Engineer: The target is an Fe2OG dioxygenase domain-containing protein from Verrucomicrobiota, possibly just one domain of it: MEELLEGMDRHGWATMPGCVGDEDSRRLRRECQDACDLGAFHQAGVGRGDGTAVRAEIRSDRVLWLQPGEEAVEQAIYLAKLELVRLALNRRFFLGLFDFEGHFAIYPEGGFYKPHLDRHSGTTARVVTVILYLNPDWQAGDGGELKLWTNSGEQSGDFELIEPRMGTIVCFMAGEFWHEVLPATKERMSITGWFRQR

The starting binder is a nanobody, numbered sequentially along its chain: QVQLQESGGGLVQAGGSLRLSCAGSGRISSITSMAWFRQAPGKEREFVSSIIWDSGITVYRDSVKGRFTIARDNAANAVYLQMNSLKPEDTAVYYCAAYDRLDASTYWGQGTQVTVSS

Co-folded model of the target and the binder:
């Protein structure tokens, strides 16, 4: 918790390897895989509201939105951890975070998401992005990094490459940091979500 | 240990502007963020805007975004809230808040009244 808060204070982003334990992460991954095998996932879109469209040249992941009141036990455990994070962020930084929305995401081999900001005209309530990675045995050279440009508001200059290793949480100010998902040599799973203001 | 003093409140007609100030004194070297909250009679205190001190990143309540601007004065350890295009629903007591990481405490100012007449 303190490492997350310190990164958010100093830079507006933080990376927490091993933040969710292996057992809990594997259970979430199994739930993600099971839902995918049952055909519950759909191609992710870009845009806002009724104008949302699938644009495979921009992003190639498939998603399953988390549904309040329908979550499995392991999702509920993760969401409870996120509630503690929401309260801590609000207490230290006065961010006005009201709730959380999120989805499982699966990128196929070679899948990607071109540079973007998470807060845009269709998602203006998003204040903080929170990502949990669910990929065991990720090796250097597998690709699939989150490339996060660390100069606020700029899609240029300094950046971090964050490998999508199981149990890692990445947290950043949603309206400030351009980022992309680089292609991986294998399937890449995550829970991606946002703390939102009213 | 930390004292906050708001100023700049008053009475203004709808569509007008005010600038609130909050000066911090005492042990302020470990302040991580400062914020403005407001409370109208009979309502709960609500978030208005904040600024993360080191990164300079600002956050706004949606209903004030584009009308209000929070800014810091690095030399004075102070924050300002420029309020433009004021509406009667902005009428409230405005409070300055600061978080000090060394004692893990939130400090509050005394508040300044803003009244927007229609």
């Amino acid at each position: 918790m303190e490492e997350l808060l310190e990164g958010m204070d100093r830079h507006g982003w933080a990376t927490m390897p091993g933040c969710v334990g292996d057992e809990d992460s594997r259970r979430l991954r199994r739930e993600c895989q099971d839902a995918c095998d049952l055909g519950a996932f759909h191609q992710a879109g870009v845009g806002r509201g009724d104008g949302t469209a699938v644009r495979a040249e921009i992003r190639s992941d498939r998603v399953l939105w988390l549904q309040p009141g329908e979550e499995a036990v392991e999702q509920a455990i993760y969401l409870a951890k996120l509630e503690l994070v929401r309260l801590a962020l609000n207490r230290r930084f006065f961010l006005g975070l009201f709730d959380f929305e999120g989805h499982f995401a699966i990128y196929p081999e070679g899948g990607f998401y071109k540079p973007h900001l998470d807060r845009h005209s269709g998602t203006t309530a998003r204040v903080v992005t929170v990502i949990l990675y669910l990929n065991p045995d990720w090796q250097a050279g597998d690709g699939g990094e989150l490339k996060l440009w660390t100069n606020s508001g700029e899609q240029s200059g300094d950046f971090e490459l964050i490998e999508p290793r199981m149990g890692t949480i990445v947290c950043f100010m949603a309206g400030e940091f351009w980022h992309e998902v680089l292609p991986a040599t294998k399937e890449r799973m995550s829970i991606t979500g946002w703390f939102r203001q009213r | 240990q930390v004292q906050l003093q708001e100023s700049g409140g008053g009475l203004v007609q709808a569509g007008g502007s005010l600038r609130l100030s909050c000066a911090g004194s005492g042990r302020i070297s470990s302040i991580t963020s400062m914020a403005w909250f407001r409370q109208a009679p009979g309502k709960e205190r609500e978030f208005v805007s904040s600024i993360i001190w080191d990164s300079g990143i600002t956050v706004y309540r949606d209903s004030v975004k584009g009308r209000f601007t929070i800014a810091r004065d690095n030399a004075a350890n102070a924050v300002y809230l420029q309020m433009n295009s004021l509406k009667p629903e902005d009428t409230a007591v405005y409070y300055c808040a600061a978080y000090d990481r060394l004692d893990a405490s939130t400090y509050w100012g005394q508040g300044t009244q803003v009244t927007v007449s229609s």

Analyst: All structures and outcomes here come from computation, with nothing measured by experiment.

Engineer: The first trial is R101->L in the binder's CDR3, where the arginine forms a salt bridge with the target's D9. Is that tolerated without loss of predicted affinity?

Analyst: No, much of the predicted affinity is lost, and no reliable pose emerges. Leucine cannot pair with an acidic side chain, so the missing salt bridge is the likely cause.

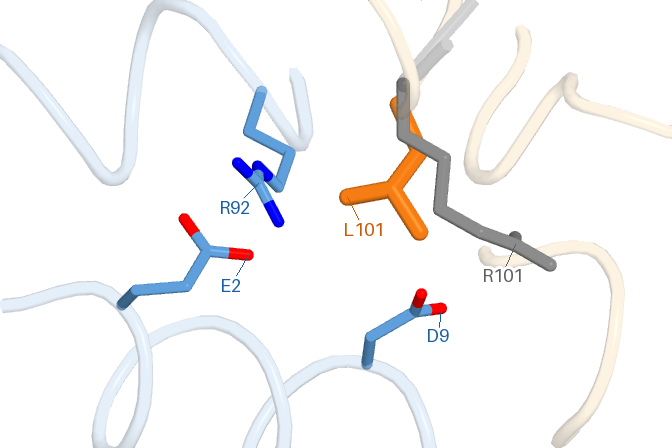
R101->L laid onto the earlier pose near target E2, D9 and R92, with the old side chain gray, the new one orange and target residues blue. Dashes in these pictures mark polar contacts in a single prediction; the text counts only contacts that most of the models share.

Engineer: The binder's Y99, also in CDR3, packs against target R91, R92 and F94. True or false: Y99->M makes it a weaker binder.

Analyst: True, it is predicted to be far weaker, and the model cannot place it with confidence. A flexible methionine probably makes a poor substitute for a flat ring lying against arginines and a phenylalanine.

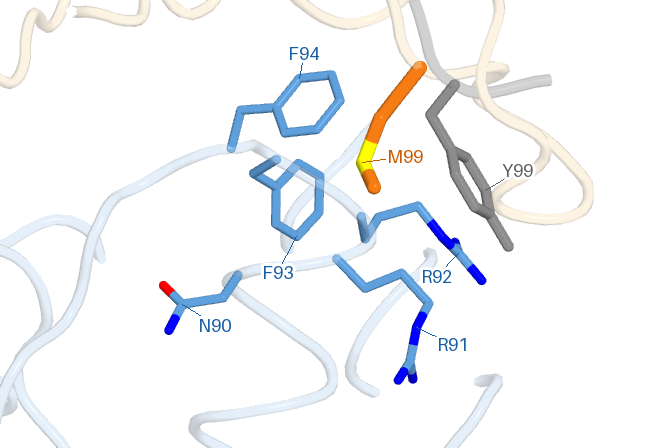
Y99->M beside target R91, R92, F93 and F94.

Engineer: Take three CDR3 changes together: Y99->F, S105->E and T106->F. The serine has no steady contact, while the threonine touches target F94. Is binding worse or better?

Analyst: Much worse in the prediction, with no dependable pose. Phenylalanine keeps the ring at 99, but the lost hydroxyl, the added charge and the bulk at 106 cannot be judged separately.

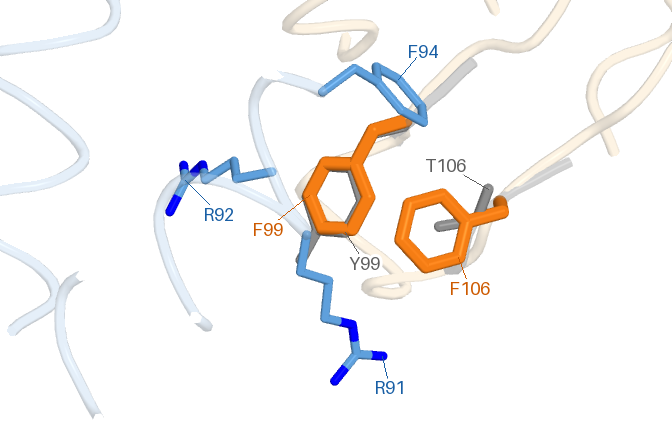
Y99->F and T106->F near target R91, R92 and F94.

Engineer: In CDR1, the binder's S33 hydrogen bonds to the backbone of target R92 and rests against F93 and F94. I wonder whether S33->K weakens binding.

Analyst: Yes, the modelled binding is far weaker, and the complex becomes uncertain. Serine sits close to the target's backbone, where a long, charged lysine probably has no room.

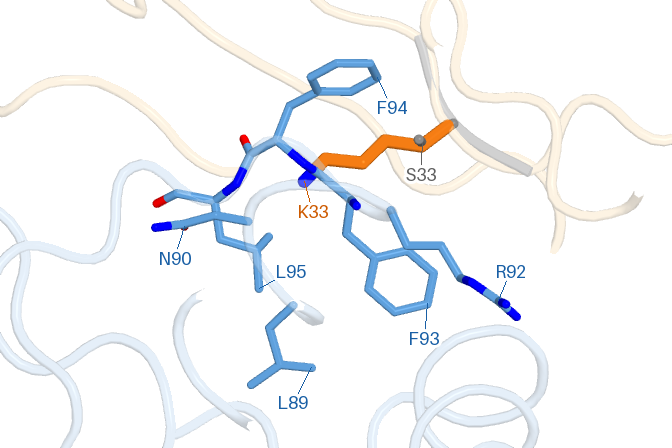
S33->K overlaid on the earlier pose, by target R92, F93 and F94.

Engineer: How would S55->H, A97->F and Y99->N together change the interaction? The CDR2 serine touches target H11, the CDR3 alanine touches F94, and the tyrosine lies against R91, R92 and F94.

Analyst: They are expected to weaken it greatly, leaving no trustworthy pose. Losing the ring at 99 or crowding F94 could account for that, but this trial says little about any single change.

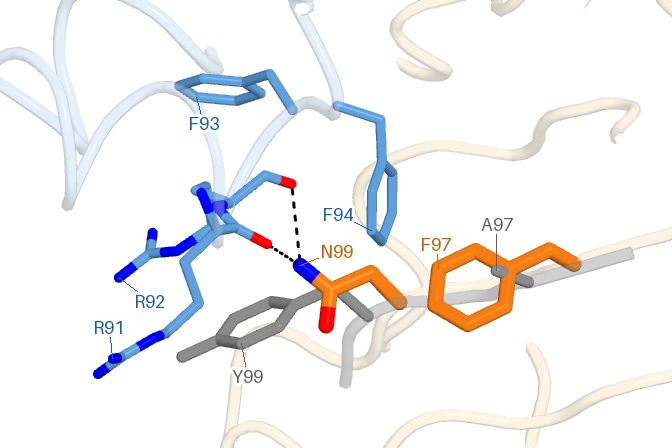
Y99->N and A97->F around target R91, R92, F93 and F94.

Engineer: Is T106->Q alone tolerated without loss of affinity? That CDR3 threonine contacts only the target's F94.

Analyst: Yes, and predicted affinity even improves, so this becomes the running best. Glutamine stays against F94 and adds a hydrogen bond to the backbone of target R91, although the binder's S33 loses touch with F94. The longer side chain seems to reach a partner that threonine cannot.

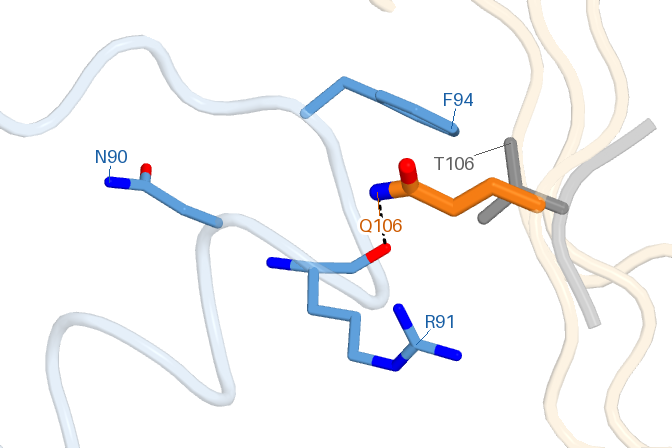
T106->Q next to target N90, R91 and F94.

Engineer: With Q106 carried forward, true or false: A35->V, R101->Q and S105->G make a weaker binder. The CDR1 alanine contacts target F94, the arginine pairs with D9, and the serine only grazes R91.

Analyst: True, the computed binding drops sharply, and no pose is convincing. Removing the charge at 101 is a plausible cause, given the leucine result, though the other changes may contribute.

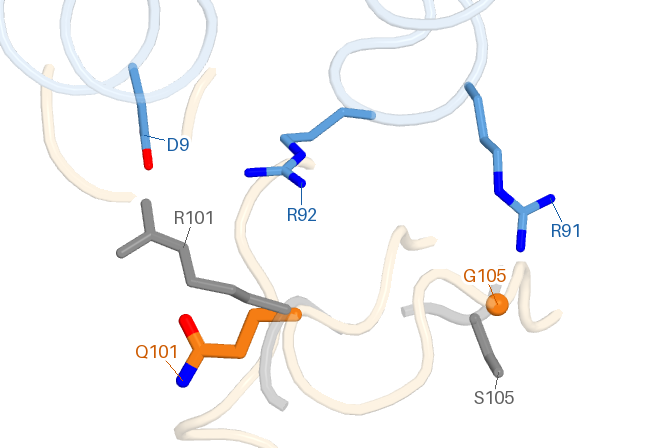
R101->Q and S105->G superimposed on the earlier pose, near target D9, R91 and R92.

Engineer: Is binding worse or better with just S55->N, replacing the CDR2 serine that touches the target's H11?

Analyst: The prediction is far worse, with the binder's position left unresolved. Asparagine is a modest, polar substitution, and the contacts do not explain so large an effect.

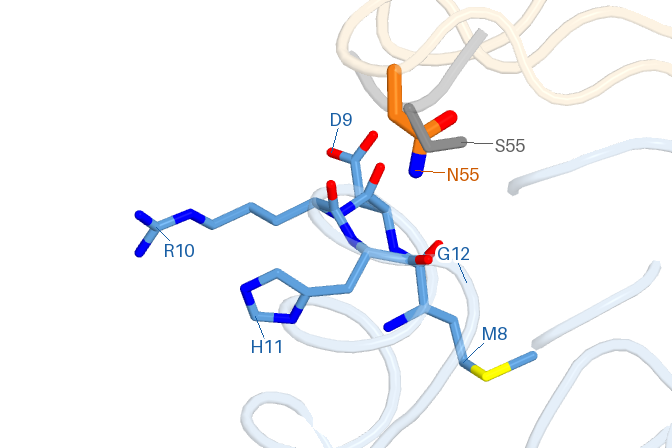
S55->N laid onto the earlier pose, along target M8 through G12.

Engineer: The binder's S33 still bonds to the backbone of target R92 and touches F93. Does S33->Q make this a weaker binder?

Analyst: Yes, far weaker as modelled, and without a credible pose. Glutamine is neutral and can form hydrogen bonds, yet it fares badly like lysine, which suggests that length is the problem.

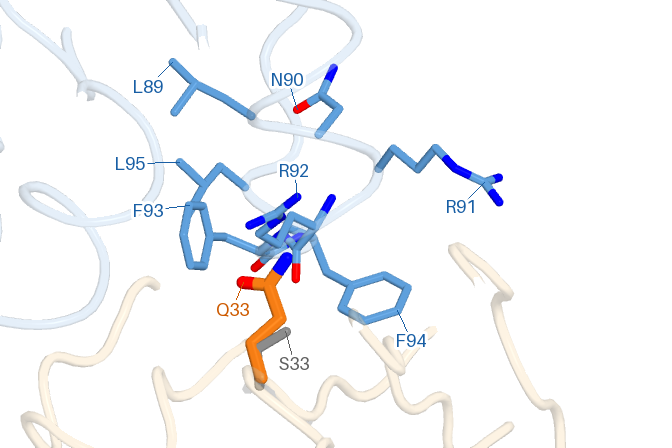
S33->Q overlaid on the earlier pose, among target R91, R92, F93 and F94.

Engineer: How would T58->R in CDR2, with A97->F and A98->F in CDR3, change the interaction? The threonine brushes target E176, A97 sits against F94, and A98 hardly reaches F94.

Analyst: They would weaken it severely, according to the prediction, which settles on no reliable arrangement. Two new rings may overcrowd the space around F94, but the arginine's effect is not isolated.

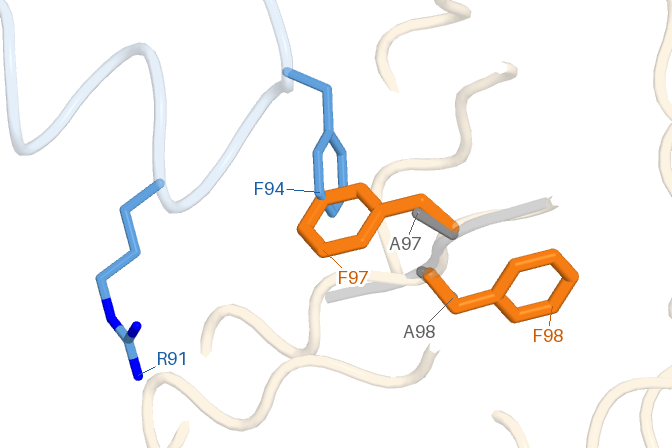
A97->F and A98->F placed on the earlier pose, near target R91 and F94.

Engineer: Are I52->T, S55->G and Y99->L tolerated together? In CDR2, the isoleucine contacts target D9 and F93 and the serine contacts H11, while the CDR3 tyrosine covers R91, R92 and F94.

Analyst: No, the expected loss of affinity is large, and the pose is uncertain. All three side chains shrink, so reduced packing is a reasonable guess, with no way to apportion it.

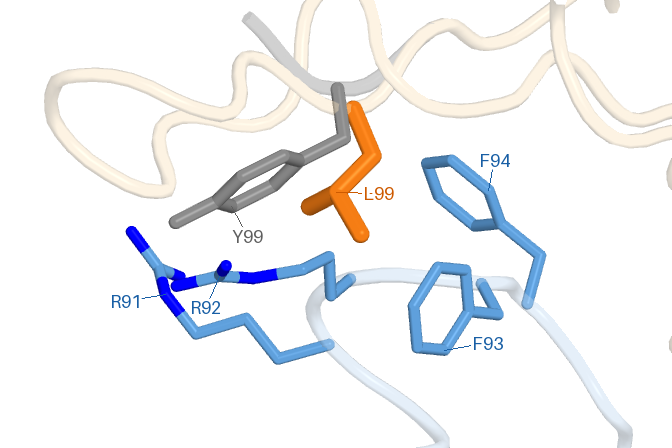
Y99->L superimposed on the earlier pose, by target R91, R92, F93 and F94.

Engineer: The binder's S50 in CDR2 hydrogen bonds to the backbone of target F93 and F94 and also packs against F94. True or false: S50->L weakens binding.

Analyst: True, and by a wide margin in the prediction. Leucine touches target F93 and L95 but loses the hydrogen bonds. The binder's W108 gains contact with F94, while its framework F47 leaves target G96, and its Y60 and D62 lose their backbone hydrogen bonds to Q197. The extra bulk seems to disturb how the framework sits.

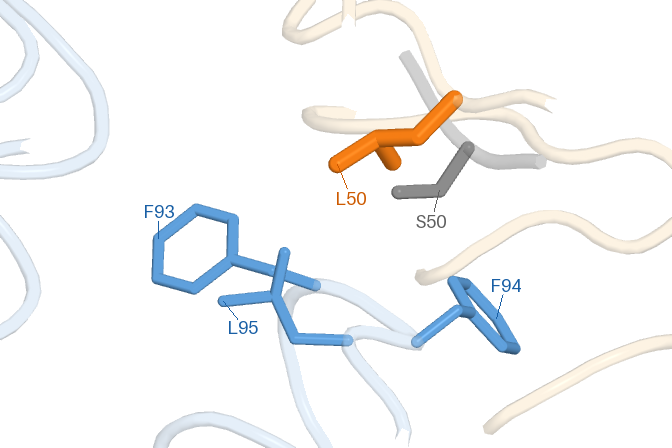
S50->L against target F93, F94 and L95.

Engineer: Is binding worse or better with S55->M, at the CDR2 position beside the target's H11?

Analyst: Much worse, as computed, with no well-defined complex. Neither asparagine nor methionine suits this position, though the contacts give no clear reason.

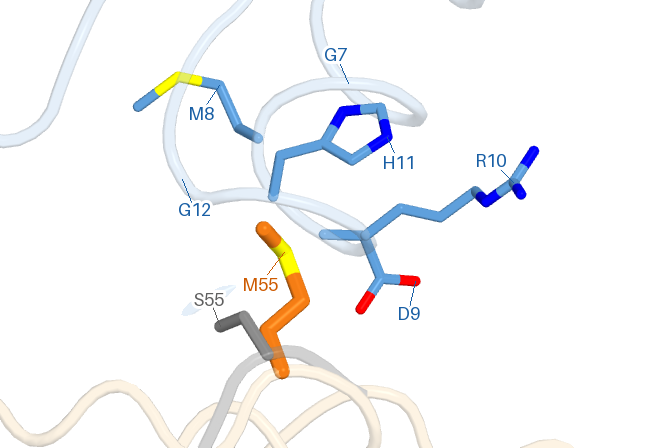
S55->M laid onto the earlier pose, along target G7 through G12.

Engineer: I wonder whether S33->M, Y99->Q and S105->Q weaken the binder. S33 holds the backbone of target R92 and touches F93, Y99 lies against R91, R92 and F94, and S105 skims R91.

Analyst: Yes, predicted binding falls steeply, and no pose can be trusted. Lengthening residue 33 and removing the ring at 99 both echo costly single changes, so either might be enough.

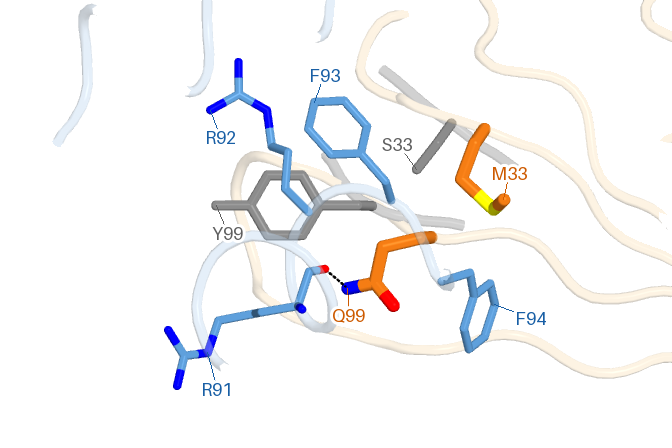
Y99->Q and S33->M near target R91, R92, F93 and F94.

Engineer: How would Q106->D change the interaction? The CDR3 glutamine bonds to the backbone of target R91 and rests on F94.

Analyst: It is predicted to weaken it, though less drastically than the other losses so far. Aspartate keeps the F94 contact and trades the backbone bond for a salt bridge with R91. The binder's T32 also picks up packing and a backbone hydrogen bond with target R92. These gains apparently do not make up for what glutamine provides.

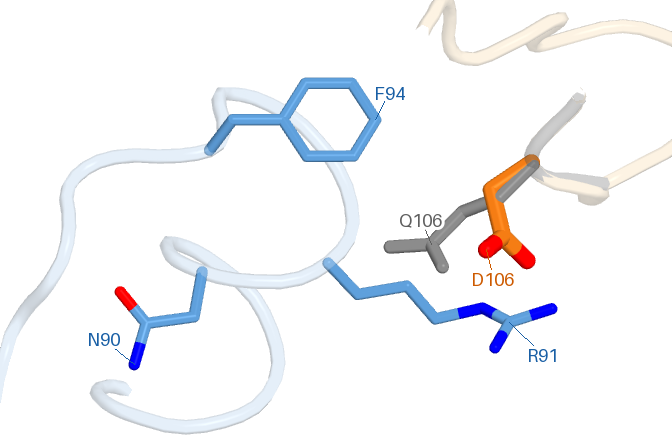
Q106->D beside target N90, R91 and F94.

Engineer: Is Q106->N tolerated? It shortens the side chain that meets target R91 and F94 but keeps its amide.

Analyst: No, modelled affinity falls a long way. Asparagine still touches F94 but makes no bond to R91. It probably lacks glutamine's reach, and it has no charge to compensate partly, as aspartate may.

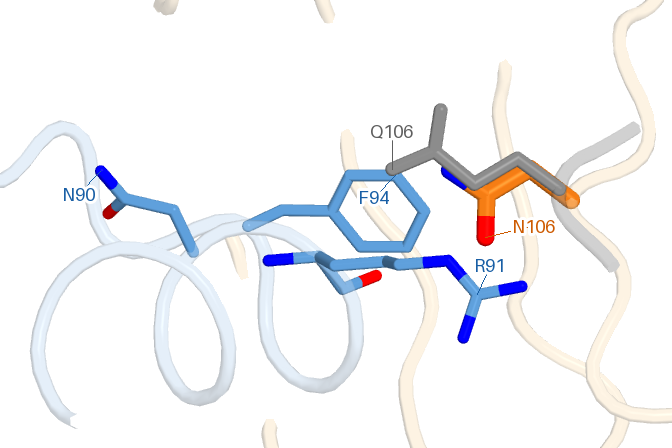
Q106->N beside target N90, R91 and F94.

Engineer: True or false: T32->I, S55->H and D103->R make a weaker binder. The CDR1 threonine touches target D9, the CDR2 serine touches H11, and the CDR3 aspartate has no steady contact.

Analyst: False, it is predicted to be stronger and becomes the running best. Isoleucine packs against target D9, R92 and F93. Histidine hydrogen bonds to the backbone of M8, D9 and G12 and lies against R10, H11 and G12. The arginine finds no steady partner, and the binder's S50 loses its bond to F93. The added packing and backbone bonds plausibly explain the gain, but no single change can take the credit. Histidine at 55 also appeared in an earlier losing combination, so its companions matter.

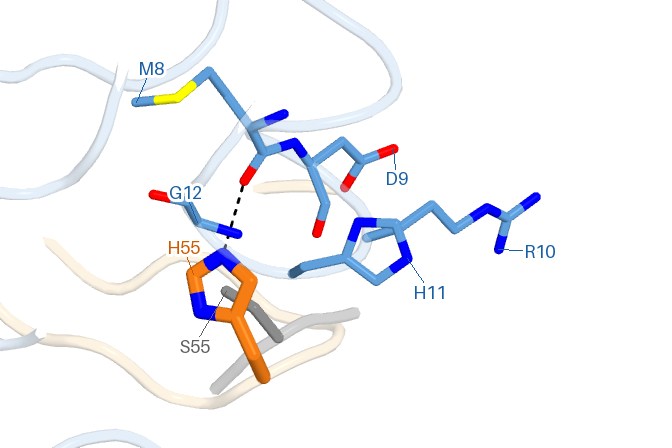
S55->H alongside target M8, D9, R10, H11 and G12.

Engineer: Keeping those changes, is binding worse or better with I32->L? That CDR1 isoleucine now contacts target D9, R92 and F93.

Analyst: Far worse in the prediction, and the pose shifts. Leucine retains only F93. The binder's S33 moves its backbone hydrogen bond from target R92 to F93 and stops packing against F93, while its F47 loses F94. New contacts from binder I52 to target L95 and binder V59 to target G96 evidently do not compensate. The two side chains are the same size, so where they branch probably matters.

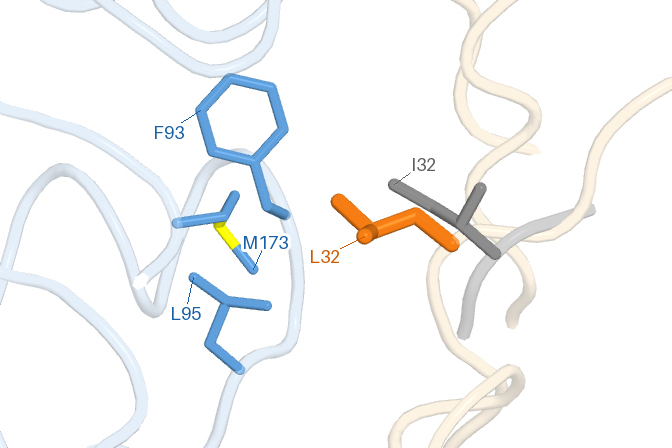
I32->L with the old binder laid onto the new pose, near target F93, L95 and M173.

Engineer: Which design is best overall?

Analyst: The one carrying T32->I, S55->H, D103->R and T106->Q, which is predicted to bind better than the start and has a confidently modelled interface: QVQLQESGGGLVQAGGSLRLSCAGSGRISSIISMAWFRQAPGKEREFVSSIIWDHGITVYRDSVKGRFTIARDNAANAVYLQMNSLKPEDTAVYYCAAYDRLRASQYWGQGTQVTVSS

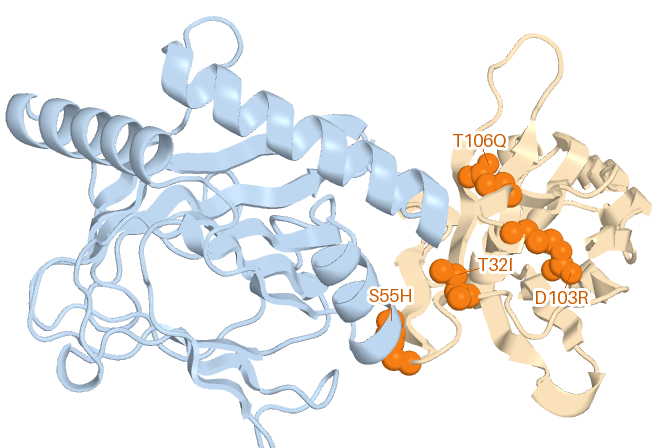
The whole final complex, with the target pale blue, the binder pale orange and the side chains that differ from the start as orange spheres.

Engineer: What does this target want from a binder?

Analyst: The predictions favor a close fit around the target's R91 to F94, where a helix ends in a loop. The binder surrounds F94 with A35, F37, F47, S50, A97, Y99 and Q106. Within that patch, the preferred side chains are tyrosine at 99, small serines at 33 and 50 that bond to the target's backbone, and glutamine at 106, long enough to reach the backbone of R91.

Around the target's M8 to G12, the predictions favor a positive charge at binder position 101 to pair with D9, and isoleucine at 32 to span D9, R92 and F93. Histidine at 55 bonds well to the backbone there, though its support comes only from a combined change. The binder's I57 packs against target M173, E176 and F177, and its Y60 and D62 bond to Q197, but those positions remain untested.

The changes to avoid, on these predictions, are enlarging 33 or 50, removing the ring at 99 or the charge at 101, shortening 106, putting leucine at 32, and putting asparagine or methionine at 55. Bulky rings at 97 and 98 also look risky, though they appear only in combinations.